The target is a protein annotated as histone H1 from Actinomycetota, possibly just one domain of it. The site spans two helical stretches and the loop between them, mixing hydrophobic and charged side chains. The binder is a nanobody, numbered sequentially along its chain rather than by an antibody scheme.

Target sequence: MTGRADEIVERLSVISDEIADLAIDSIREALRSGATARPAAEKRLTQARRAVEKAVDLLRGVEDEAANNG

Starting nanobody: QVQLVESGGGLAQAGGSLRLSCAASGRITSDYLMAWFRQPPGKEREFVAAGLWGGPAKYYADSVKGRFTISRDNAKNTVYLQMNSLKPEDTAVYYCAAVDLGDEDADPLFTYWGQGTQVTVSS

The two are predicted to dock like this:
């Protein structure tokens, strides 16, 4: 149980970093075109990254529950 | 509110190095994107480098890729721009900028700006 949760947390953390890279790419495109407005695509990607990080926090809470009940 | 203060600018020879610092006051969360811009004499301000505070994501303008490195020191609340292999074309006022990407109301993209530090590269 705990080993699988740790593996899942690691995989989600990598995915979070990949989403961050996509958000940065969206900002790169905006800056290259001279835009100053915040890209809508980046805003959605940042929201997605934050949701993944929330999932990581919740999974770490499962680890804490298992440790306390053990 | 965040305030940004750049330092470390000055005169360098072509081929030399400088390290710029951007000290942030106020709370920098993991969702902040920190960036460096520069304004060469008589030209528009242009993007140089950006990095996410809370992770490894970084991006560089093509003109500086391989020569400049953005980094941070969390303990000092400071972002750096290491500039190597300097060219006269790098002469500009360098600005630190920031945005909280976790702020849904952030617009324009970079909401916090420093006052700038002059970098002059002579041949």

None of these binders has been made or assayed; all structures and outcomes are computed. Each mutant is built on, and compared with, the best design so far, called the reference.

## L101→Y + E104→H

In CDR3, L101 packs against the target's I27 and E42, while E104 hydrogen-bonds to its K43 and Q47. What happens with rings at both positions?

The mutant scores far below the reference and has no reliable pose. Tyrosine may crowd the leucine's space, or histidine may suit the lysine less than an acid does.

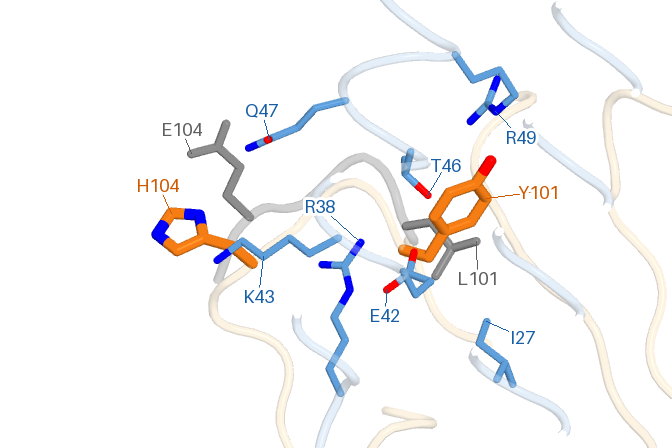
L101→Y + E104→H laid onto the reference pose near I27, E42, K43 and Q47, with old side chains gray, new ones orange and target residues blue. Throughout, dashed lines are the polar contacts of just the one model drawn; a bond that most other predictions lack is treated as absent in the text.

## E104→R + A106→P

E104 lies against the target's K43, and A106 grazes its R38. How does CDR3 take a charge reversal and a proline?

The pair is computed to be unfavorable, and the binder's placement becomes uncertain. Arginine could repel K43, while proline could restrict the loop's shape.

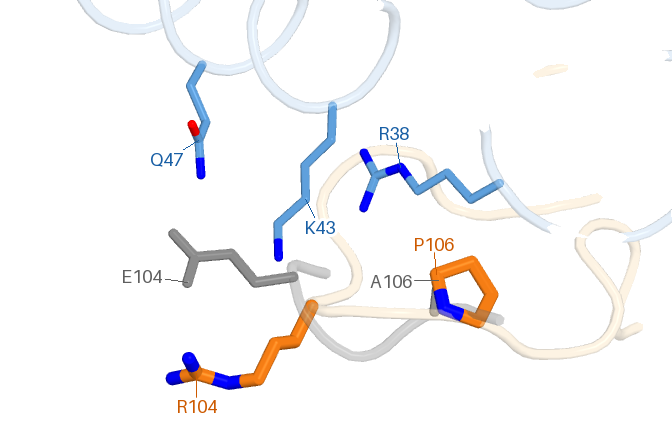
E104→R + A106→P beside the target's R38, K43 and Q47.

## A106→I + L109→H

A106 only brushes the target's R38, whereas L109 packs on its I27 and R38 and pairs backbones with T36. What if the first grows and the second turns polar?

The mutant ranks much worse, with no dependable pose. Histidine may be a poor partner for hydrophobic I27, though the added bulk at 106 could also matter.

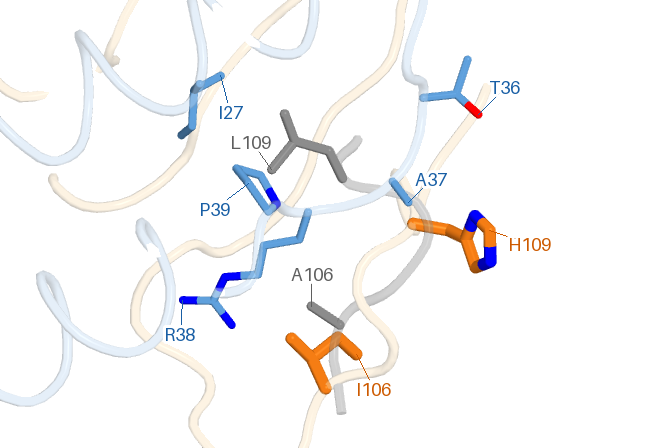
A106→I + L109→H near the target's I27, T36, A37 and R38.

## L33→F + D100→E

L33 in CDR1 rests on the target's I24 and I27, and D100 in CDR3 just reaches its R38. What comes of enlarging both?

The result is inferior by the score, and no convincing pose emerges. Phenylalanine may fit poorly against the isoleucines, but this pair cannot assign the blame.

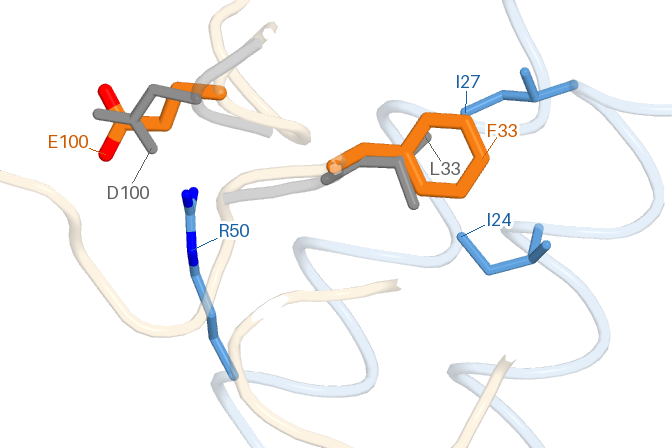
L33→F + D100→E with the target's I24, I27 and R50.

## D31→N + G102→Y

D31 in CDR1 forms salt bridges with the target's R49 and R50 but sits near its acidic E53. G102 skims R50. How does trading a charge for a ring fare?

The ranking is essentially unchanged, so the reference stays. N31 has no lasting contact, while Y102 packs on the target's T46 and R50 and hydrogen-bonds to E53. Gains and losses plausibly cancel.

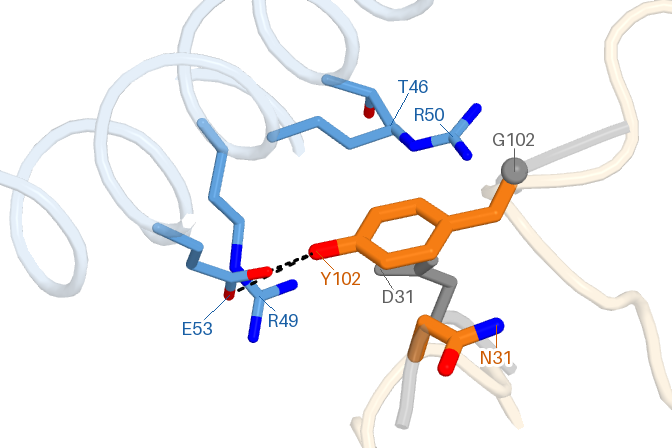
D31→N + G102→Y among the target's T46, R49, R50 and E53.

## L101→I + E104→Y

Besides packing on the target's I27 and E42, L101 bonds through its backbone to R38. E104 meets the target's K43 and Q47. What do an isomer and an aromatic do here?

The mutations are computed to be strongly unfavorable, leaving the pose unresolved. Branching near the backbone at 101 or losing the acid at 104 could be responsible.

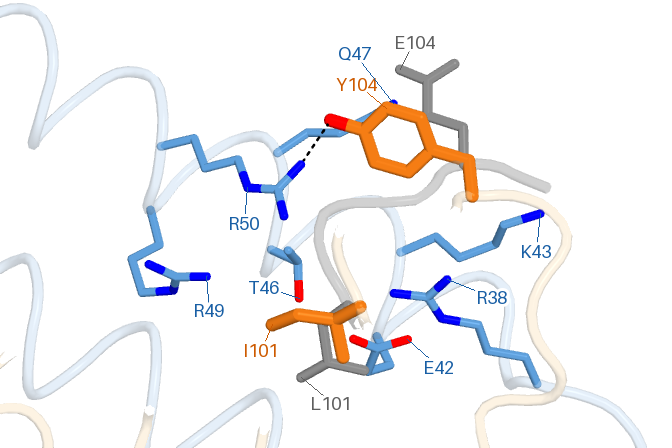
L101→I + E104→Y near the target's R38, E42, K43 and Q47.

## P56→R + F110→W

P56 in CDR2 leans on the target's D17, and F110 in CDR3 has no consistent partner. Do larger side chains make a difference?

The mutant scores about level with the reference and is not kept. R56 makes no stable contact despite the nearby acid, and W110 only grazes the target's L31. Neither seems to add much.

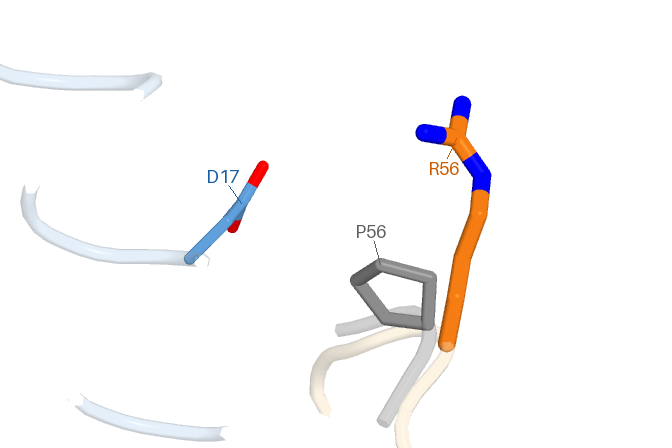
P56→R beside the target's D17.

## F110→V

F110 makes no persistent contact with the target. What follows from shrinking it?

The mutant ranks worse and cannot be placed reliably. Direct contacts do not explain this. Since tryptophan appears tolerated, an aromatic ring here may support CDR3's shape.

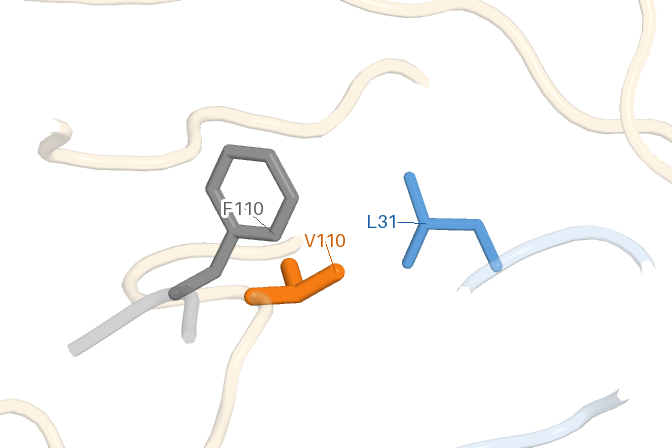
F110→V near the target's L31.

## A106→Y

A106 sits at the edge of the target's R38. How does a tyrosine fare there on its own?

It scores below the reference, without a trustworthy pose. Together with the proline and isoleucine mutants, this suggests that the position suits a small residue.

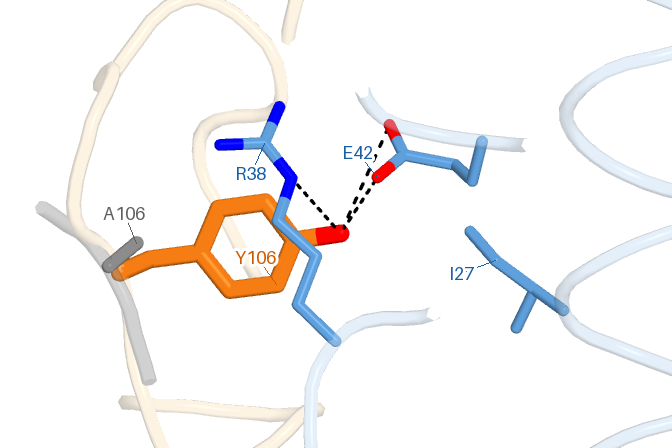
A106→Y with the target's I27, R38 and E42.

## L109→I

L109 lies on the target's I27 and R38, its backbone bonded to T36. Does moving a methyl branch matter?

The modelled interface improves, and this mutant becomes the reference. I109 keeps the T36 bond and packs on the target's L31, T36, A37 and R38, while the binder's A106 gains a backbone bond to R38. Isoleucine probably fits the junction of helix and loop more closely.

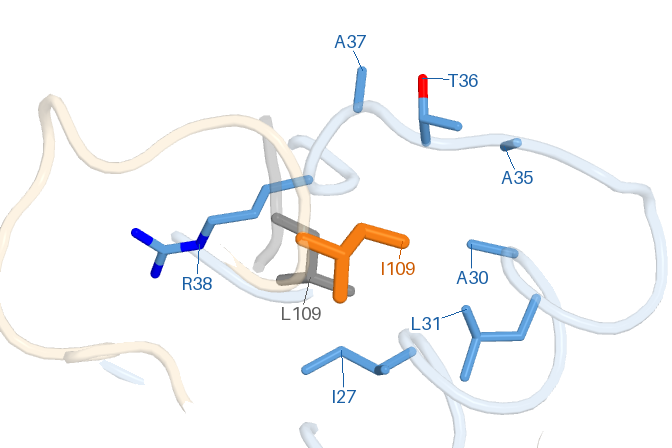
L109→I among the target's I27, L31, T36, A37 and R38.

## D103→N + I109→L

D103 bonds through its backbone to the target's R38, and I109 nestles against its L31 and loop. What happens with an amide at 103 and leucine back at 109?

The modelled interface deteriorates sharply. N103 retains the backbone bond, but L109 gives up the target's L31 and A37 for I27. The reversal likely explains part of the drop, and losing a negative charge near R38 may add to it.

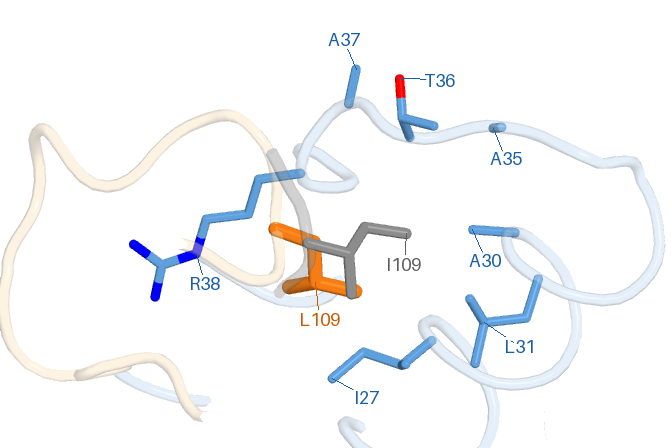
I109→L among the target's I27, L31, T36, A37 and R38.

## D100→E + D107→T

D100 has only a glancing contact with the target's R38. D107 packs on the target's A37 and hydrogen-bonds to the R38 backbone. What if one acid lengthens and the other becomes neutral?

The pair is superior by the score and is carried forward. E100 brushes the target's R38 and R50, and T107 brushes T36 and A37. Elsewhere, the binder's V99 now packs on R38 and its G54 backbone bonds to R49, while its L101 and D103 lose their bonds to R38.

The benefit may come from the binder resettling, and neither mutation can claim it alone. E100's presence here also hints that L33→F caused the earlier setback.

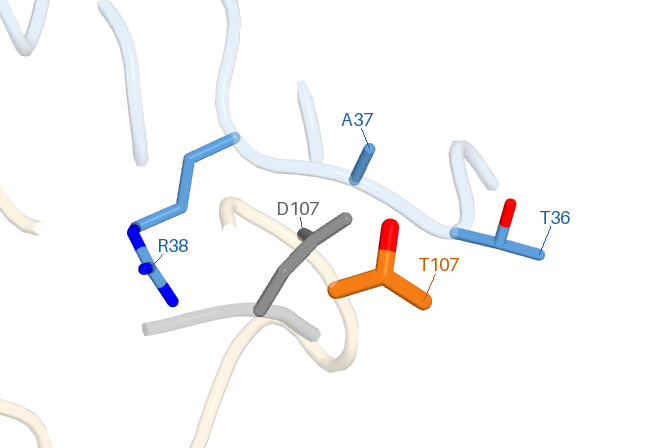
D107→T beside the target's T36, A37 and R38.

## L101→G

L101 now packs on the target's I27, E42 and T46, with a backbone bond to R50. What does removing its side chain do?

The mutant is far inferior by the score and has no well-defined pose. Leucine probably fills the space between the helices, where glycine would leave a gap and loosen CDR3.

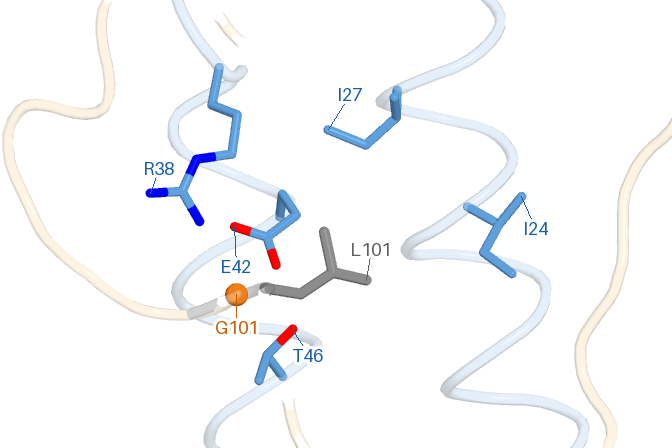
L101→G near the target's I27, E42 and T46.

## G55→S + P108→L

G55 in CDR2 grazes the target's R49, and the backbone of P108 bonds to its R38. What results from replacing these two shape-setting residues?

The mutant ranks far worse. S55 hydrogen-bonds to the target's D17, but L108 only skims T36 and R38. The binder's A106 and I109 also lose contacts with R38, although I109 gains others. Proline may hold the loop in register, but a cost from serine cannot be excluded.

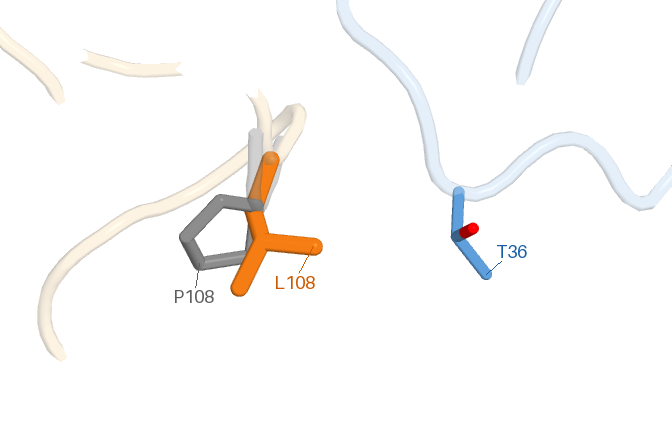
P108→L next to the target's T36.

## Y59→D + E104→D

Y59 in CDR2 packs on the target's I24 and R28, and E104 now forms a salt bridge with its K43. How does aspartate do in both places?

The pair is computed to be favorable and becomes the reference. D104 keeps the K43 bridge, and D59 forms one with R28 despite the target's nearby D25. The binder's F47 and Y60 also engage R28. This tighter hold on the arginine is a plausible cause, though the shorter acid at 104 may contribute.

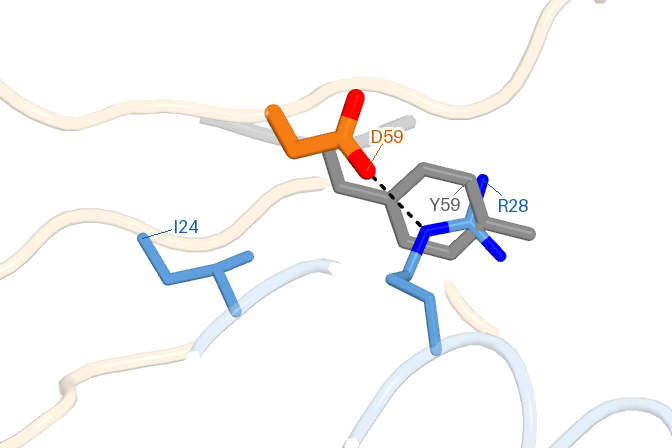
Y59→D with the target's I24 and R28.

## G102→Q

G102 bonds through its backbone to the target's E42. What does adding a polar side chain bring?

The mutant scores below the reference. Q102 packs on and hydrogen-bonds to the target's R50, but the binder's L101 leaves E42 and T46, and its D104 loses the K43 bridge. A side chain here seems to displace its neighbors in this arrangement, although tyrosine was tolerated in an earlier pair.

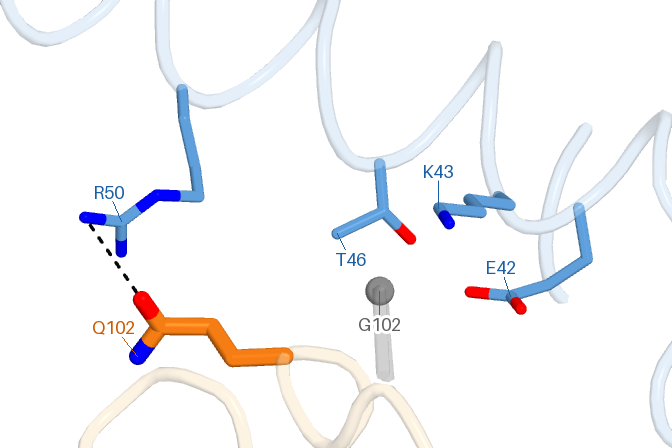
G102→Q among the target's E42, K43, T46 and R50.

## What this target wants

The best design carries Y59→D + D100→E + E104→D + D107→T + L109→I. It ranks far better than the start, and its interface is predicted with confidence.

Final nanobody: QVQLVESGGGLAQAGGSLRLSCAASGRITSDYLMAWFRQPPGKEREFVAAGLWGGPAKDYADSVKGRFTISRDNAKNTVYLQMNSLKPEDTAVYYCAAVELGDDDATPIFTYWGQGTQVTVSS

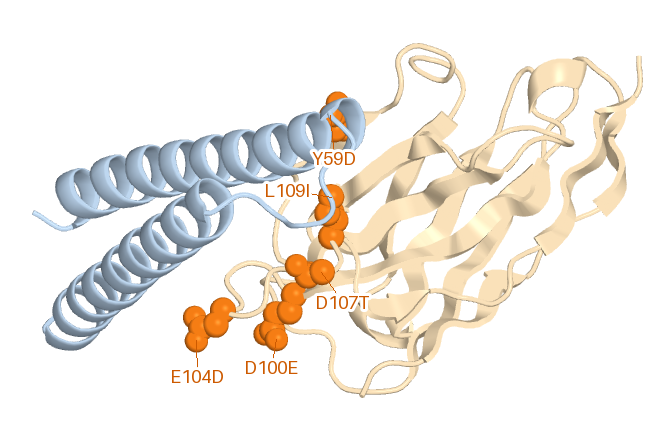
The final complex, with the target pale blue, the binder pale orange and side chains that differ from the start as orange spheres.

The predictions favor an aliphatic center, with the binder's L33 on the target's I24 and I27, L101 between the helices, and I109 against L31 and the loop. Around it, they favor acids facing basic target residues: D31 at R49 and R50, D59 at R28, and D104 at K43. The evidence for these acids comes from contacts and paired mutations, so it is less direct.

The target's R38 is held largely by CDR3's backbone, so loop shape appears to matter. The predictions favor keeping the binder's G102, A106, P108 and an aromatic at 110. They argue against stripping the side chain at 101, adding bulk at 106 and, more tentatively, removing the acid at 104 or gaining a hydrogen bond at the expense of neighboring contacts.